Student: The target is a glutathione transferase from Pseudomonadota: MILYGAGLSPYVRKTLAAFKEKGLSFEHQPVMPGDSSPSFRSISPFGKIPGFTDGDFKICDSTAIITYVDAKFADKPLLPAEPALRARAVWFEEFSDTILAAQTGAIFWNRVVAPRFMGQKGDDAAADKAEAEGLPPIFAYLESQIPASNFLVGDRLTVADLSIAAQMVNLGYAGVEVDAAKYPKFAAYLATMHARPSFVEVLGAERAMMGG

The starting minibinder has 76 residues: MKEKIREIAEKIAELLKDEERGQVIVYYLAAGAQGEVPFDPENPEIVRNLLENLIEMFPHKAKQFKELLKELEALQ

Where do they meet?

Tutor: Every structure and outcome here is a computational prediction, with no assay behind it. The binder's second helix, the following loop and its third helix gather around a hydrophobic target patch of W109, V113, F117 and M118. The second helix also reaches target loop residues L8, K48 and I49.

Student: How do R21M and V37W affect recognition? Binder R21 grazes target F117, A208 and M209, while V37, in the loop, rests on target W109.

Tutor: Predicted recognition suffers greatly, so the starting sequence remains the working design. M21 lies against target F117 and W37 still meets W109. These contacts don't explain the loss.

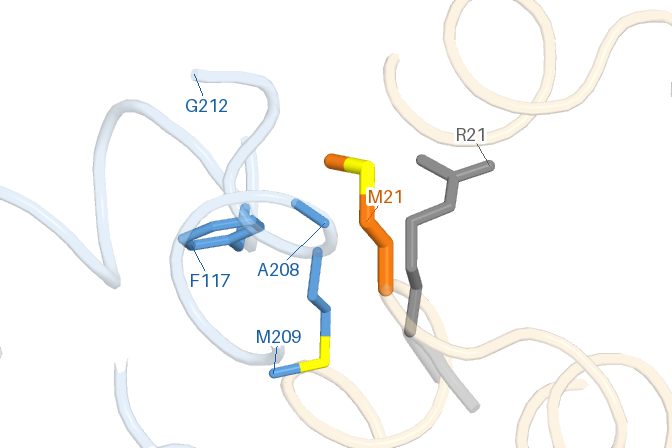
R21M beside target F117, A208 and M209, with the old side chain gray, the new one orange and target residues blue. The close-ups each come from a single predicted structure, whose polar contacts are dashed; a bond that most other predictions lack is treated as absent in the text.

Student: How would you characterise the impact of A30K on the bound state? A30, in the binder's second helix, has no lasting target contact.

Tutor: The modelled bound state is stabilised, and this becomes the working design. K30 reaches target M32 and P33, and binder Y27 adds contacts with target A6 and M32. Lysine's long hydrocarbon stem probably covers surface that alanine cannot reach.

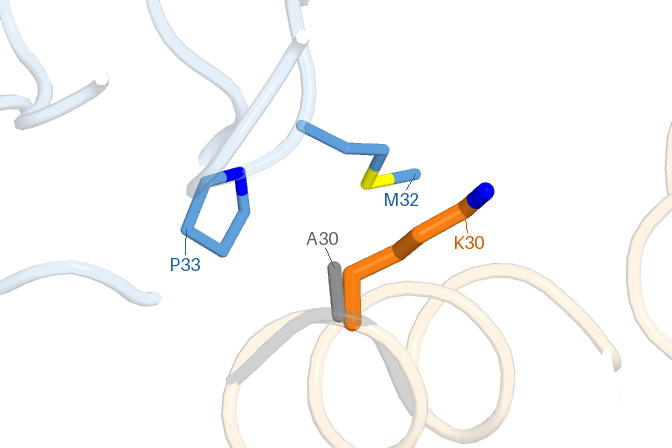
A30K beside target M32 and P33, with the old binder laid onto the new pose.

Student: Does binding survive Q34M intact? Binder Q34 sits against target G34.

Tutor: Yes, predicted binding is about the same, and the working design keeps Q34. Methionine touches target P33, G34, G47 and K48, so a wider footprint need not bring a gain.

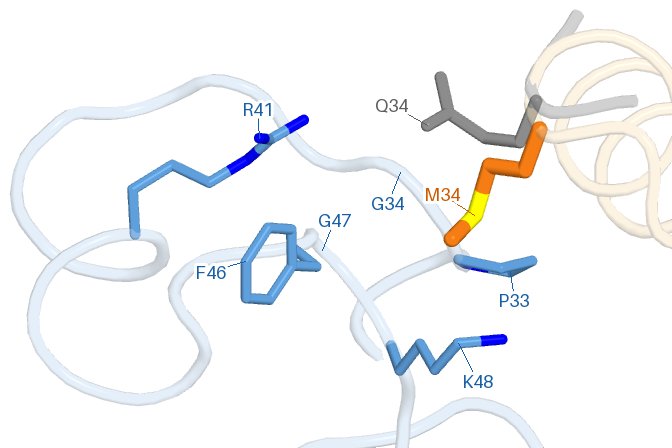
Q34M near target P33, G34, G47 and K48.

Student: What do Y27R, F39H and L50V do to recognition? Binder Y27 touches target A6, S9, M32, P33 and I49. Loop residue F39 meets target W109, M118 and Q120, and third-helix L50 also meets M118.

Tutor: Predicted recognition suffers severely, and no reliable pose emerges. Putting charge in the tyrosine's largely nonpolar niche could be costly, as could thinning the hydrophobic cover over target M118.

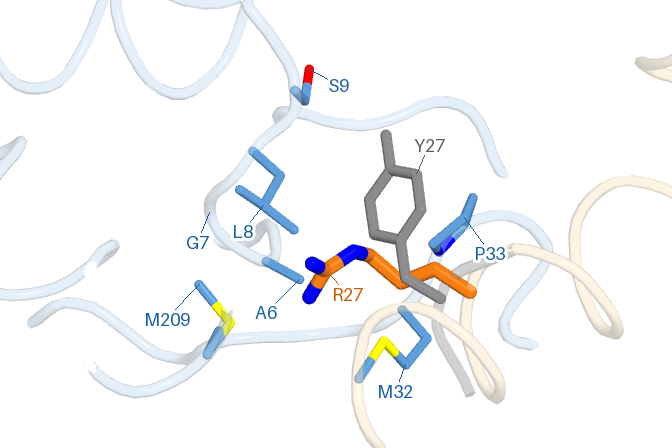
Y27R laid onto the earlier design's pose, near target A6, S9, M32 and P33.

Student: How does the bound state respond to L29F, F39M and L50F? All three binder residues border target M118, L29 only faintly, and F39 also touches target W109 and Q120.

Tutor: It is strongly destabilised in the model. All three new side chains contact target M118, but M39 lacks the Q120 contact. Two new rings around one methionine may crowd it.

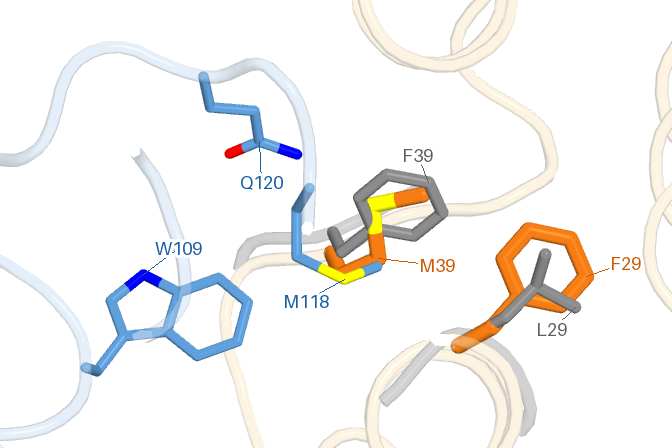
F39M and L29F beside target W109, M118 and Q120.

Student: Does binding survive E20P, Y28F and N43D? Binder E20 touches target A208, Y28 lies against target W109, V113 and M118, and N43 has no regular target partner.

Tutor: Yes, and it is predicted to improve, so all three enter the working design. P20 keeps target A208, F28 adds target F108 in this pose, and D43 remains without a partner. Shedding the hydroxyl plausibly suits the greasy patch, and proline may suit the start of the helix, but their contributions can't be separated.

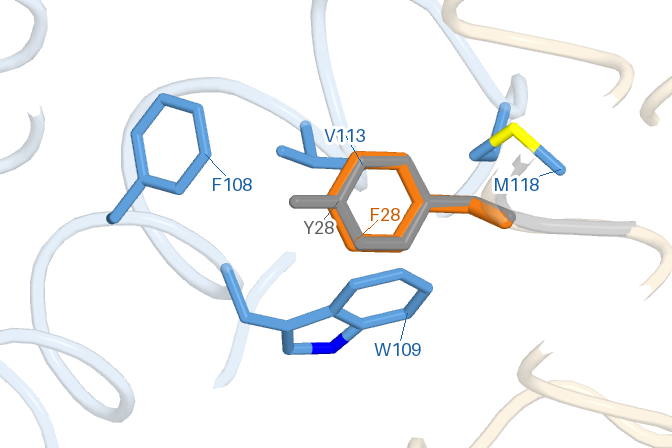
Y28F among target F108, W109, V113 and M118.

Student: Could you help me understand how V37E, at the valine resting on target W109, affects recognition?

Tutor: Predicted recognition suffers. E37 still touches W109, but binder K30 loses target P33 and binder F39 loses target Q120. A carboxylate is probably a poorer neighbour than valine for the tryptophan ring.

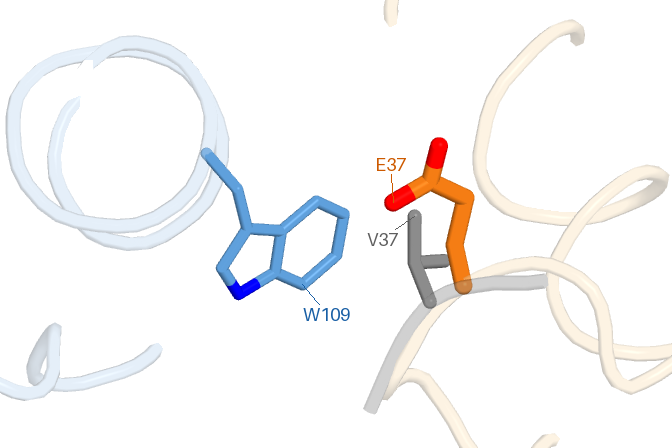
V37E beside target W109.

Student: What happens to the bound state with R21E, V24I and F28L? Binder R21 now touches target G211, V24 meets target L8, F117 and M209, and F28 meets target F108, W109, V113 and M118.

Tutor: The computed bound state is greatly destabilised. E21 meets target M209, I24 keeps only F117, and L28 keeps only W109 and M118. The fit seems to depend on shape as well as hydrophobicity, though the charge reversal may also matter.

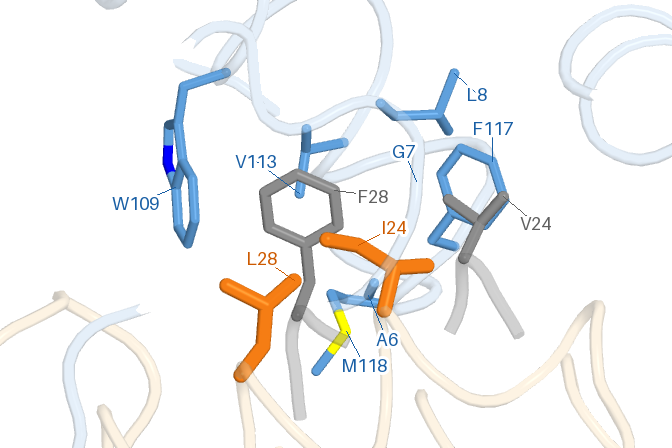
F28L and V24I near target L8, W109, V113, F117 and M118.

Student: Does binding withstand R21W and K30T? The arginine touches target G211, and the lysine target M32 and P33.

Tutor: No, predicted binding weakens sharply. W21 contacts target F117, M209 and M210 and hydrogen-bonds to the M209 backbone. However, T30 keeps only target P33, and binder Y27 also loses M32. The tryptophan's gains may come at the expense of the helix's seating elsewhere.

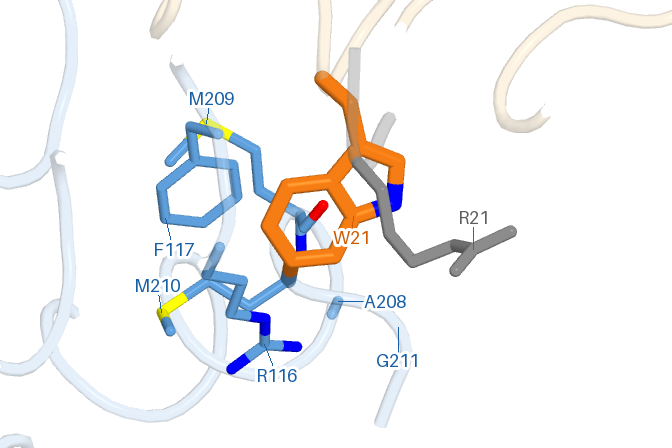
R21W near target F117, M209, M210 and G211.

Student: How do I46Q and L54S, in the binder's third helix, affect recognition? I46 touches target Q120 and forms a backbone hydrogen bond to it, while L54 has no persistent target contact.

Tutor: Predicted recognition improves, and both join the working design. Q46 keeps the same interactions, S54 gains none, and binder K30 loses target P33. The contacts leave this improvement unexplained.

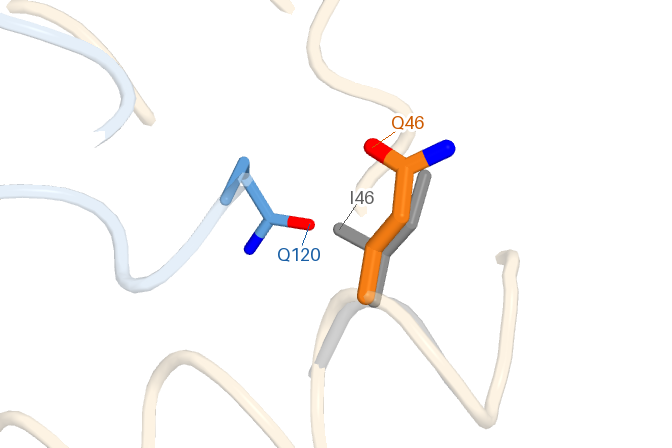
I46Q beside target Q120.

Student: How would you characterise the bound state after V24Y, I25W and Y27H? Binder V24 meets target L8, F117 and M209, I25 meets target F117 and M118, and Y27 fills its niche by target M32.

Tutor: It is predicted to be severely destabilised, with no dependable pose to inspect. Two bulky rings may not fit where compact side chains sit, and histidine may fill the tyrosine's niche poorly.

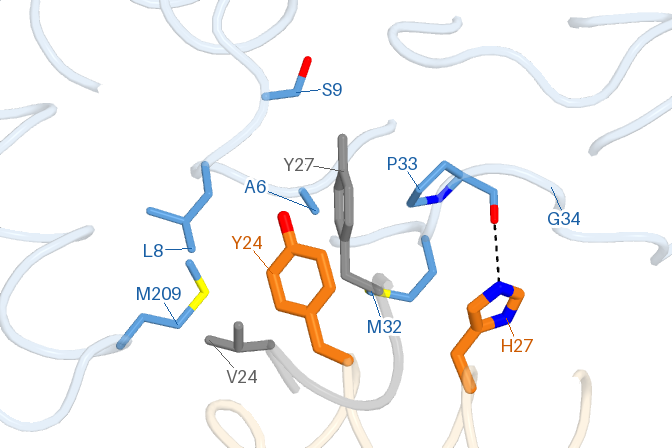
V24Y and Y27H near target A6, L8, S9, M32, P33 and M209.

Student: Does binding survive L50W alone? That leucine rests on target M118.

Tutor: No, it weakens greatly in the prediction. W50 still touches M118, but binder K30 loses target M32, and binder Q34 loses a hydrogen bond to the target F46 backbone. The bulk may nudge the binder out of position. Designs carrying valine or phenylalanine here also fare badly, which hints that leucine's size suits the spot.

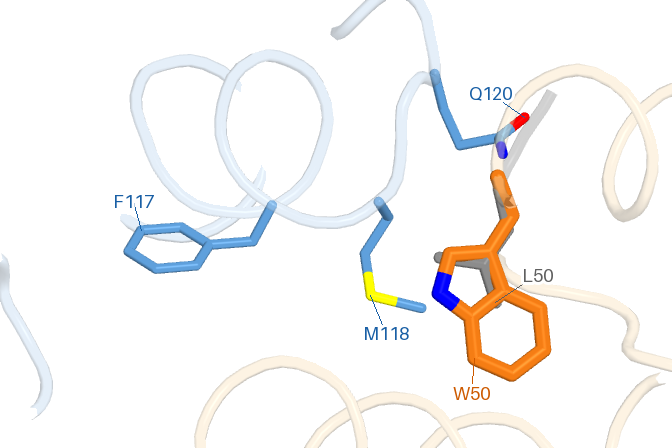
L50W near target F117, M118 and Q120.

Student: What is the effect of Y27V, K30M and N53Q on recognition? Binder Y27 spans target A6, S9, M32, P33 and I49, and K30 touches M32. Binder N53 touches target G119 and hydrogen-bonds to the F117 backbone.

Tutor: Modelled recognition suffers. V27 retains only target I49, M30 keeps M32, and Q53 moves its hydrogen bond to the target R116 backbone. Losing the ring's broad coverage is a likely contributor.

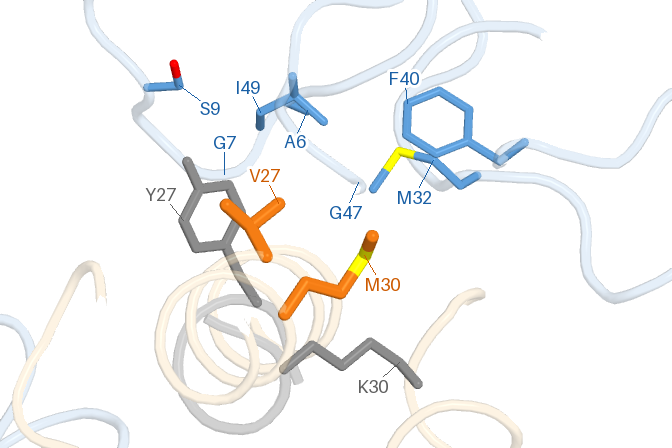
Y27V and K30M near target A6, S9, M32 and I49.

Student: What do Q34K and F39S do to the bound state? Binder Q34 engages target G34 and the F46 backbone, while F39 covers target W109, M118 and Q120.

Tutor: The predicted bound state is heavily destabilised. The pose shifts, K34 finds no stable partner, and S39 only brushes target M118 and Q120. Serine probably leaves a hydrophobic gap, and lysine may be repelled by target K48.

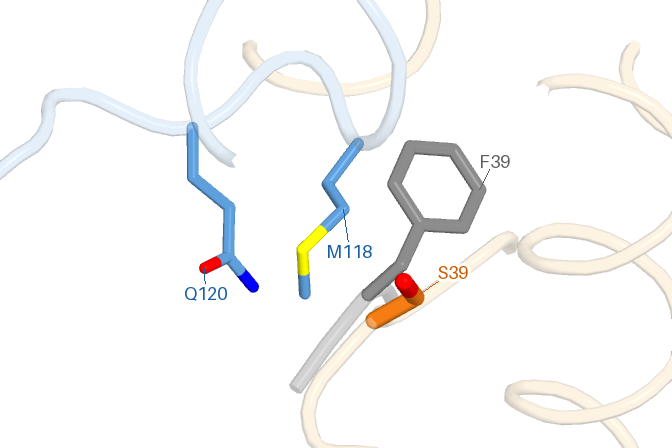
F39S near target M118 and Q120, with the old binder laid onto the new pose.

Student: Does binding come through V24F, L29V and N49Q intact? Binder V24 sits among target L8, F117 and M209. Binder L29 skims target M118, and N49 skims target M118, G119 and Q120.

Tutor: No, it is expected to weaken a great deal. F24 adds target M210, while V29 and Q49 stay marginal. Binder P20, I25 and F39 lose target A208, M118 and Q120 respectively, suggesting that the larger ring props the binder away.

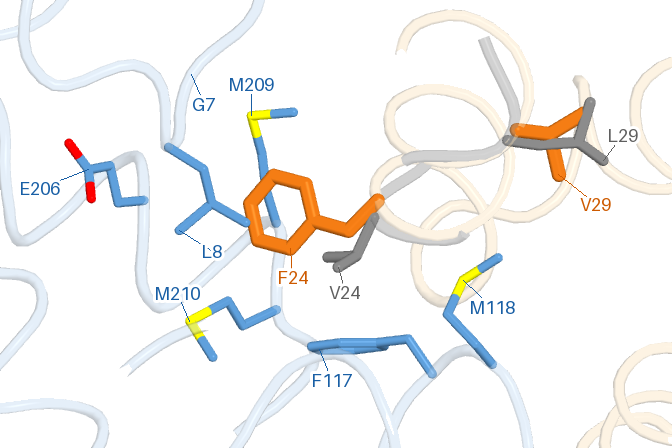
V24F and L29V near target L8, F117, M118, M209 and M210.

Student: How does recognition fare with P20I, Q46S and N53H? Binder P20 touches target A208, Q46 engages target Q120, and N53 meets target G119 and the F117 backbone.

Tutor: It suffers in the prediction. I20 adds target M209, and H53 lies against target R116, F117 and G119, bonding to the R116 backbone. S46 loses the hydrogen bond to target Q120. Disturbed hydrogen bonds along this edge may outweigh the added packing.

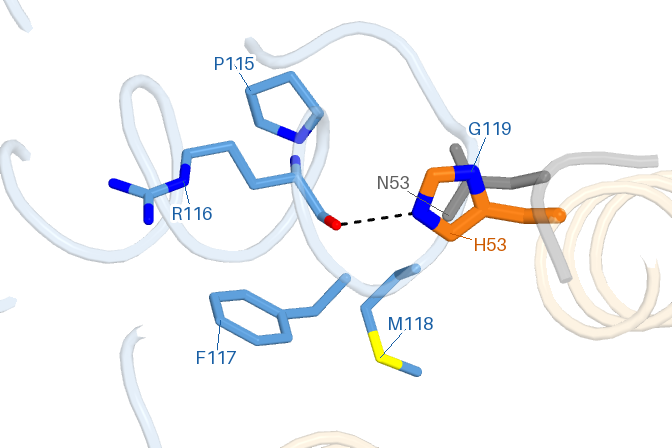
N53H near target R116, F117 and G119.

Student: What is the impact of Q23R, F28M and E36K on the bound state? Binder Q23 touches target M32 and M209, F28 touches target W109, V113 and M118, and E36 forms a salt bridge with target K48.

Tutor: The modelled bound state is greatly destabilised, and its pose is too uncertain to read. K36 would face a like charge and methionine would give up the ring's flat packing surface, but no single replacement can be blamed.

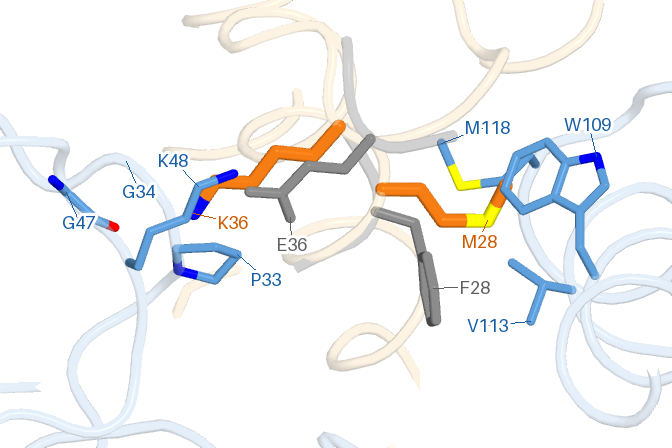
F28M and E36K laid onto the earlier design's pose, near target K48, W109, V113 and M118.

Student: Which design comes out best overall?

Tutor: The working design with E20P, Y28F, A30K, N43D, I46Q and L54S, which has a confidently modelled interface and is predicted to bind far better than the start: MKEKIREIAEKIAELLKDEPRGQVIVYFLKAGAQGEVPFDPEDPEQVRNLLENSIEMFPHKAKQFKELLKELEALQ

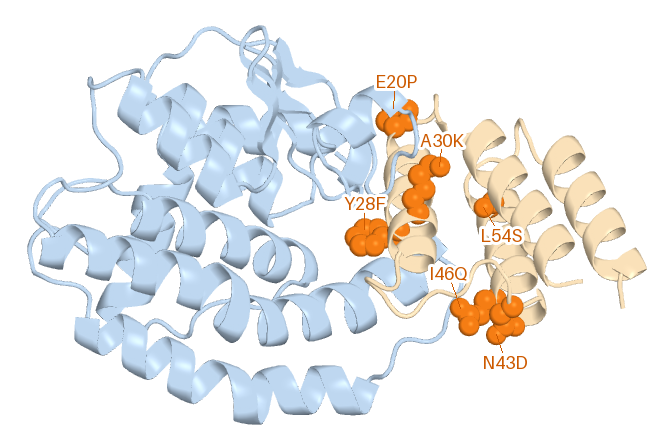
The whole final complex, with the target pale blue, the binder pale orange and side chains that differ from the start as orange spheres.

Student: So what does this target want from a binder?

Tutor: The predictions favour closely fitted hydrophobic cover over target W109, V113, F117 and M118. On the binder, that means phenylalanines at 28 and 39, compact aliphatic residues at 24, 25 and 37, and leucine at 50. Beside target M32, they favour tyrosine at binder position 27 and a long side chain such as lysine at 30. Around the rim, the best design pairs binder E36 with target K48, and binder Q34, Q46 and N53 hydrogen-bond to target F46, Q120 and F117 respectively.

The clearest predicted warnings are against tryptophan at binder position 50 and glutamate at 37. Designs with several replacements also argue, less directly, against enlarging 24, replacing R21, or giving up the six-membered rings at 27, 28 and 39. Extra contacts at one position are a poor guide when the rest of the interface loosens.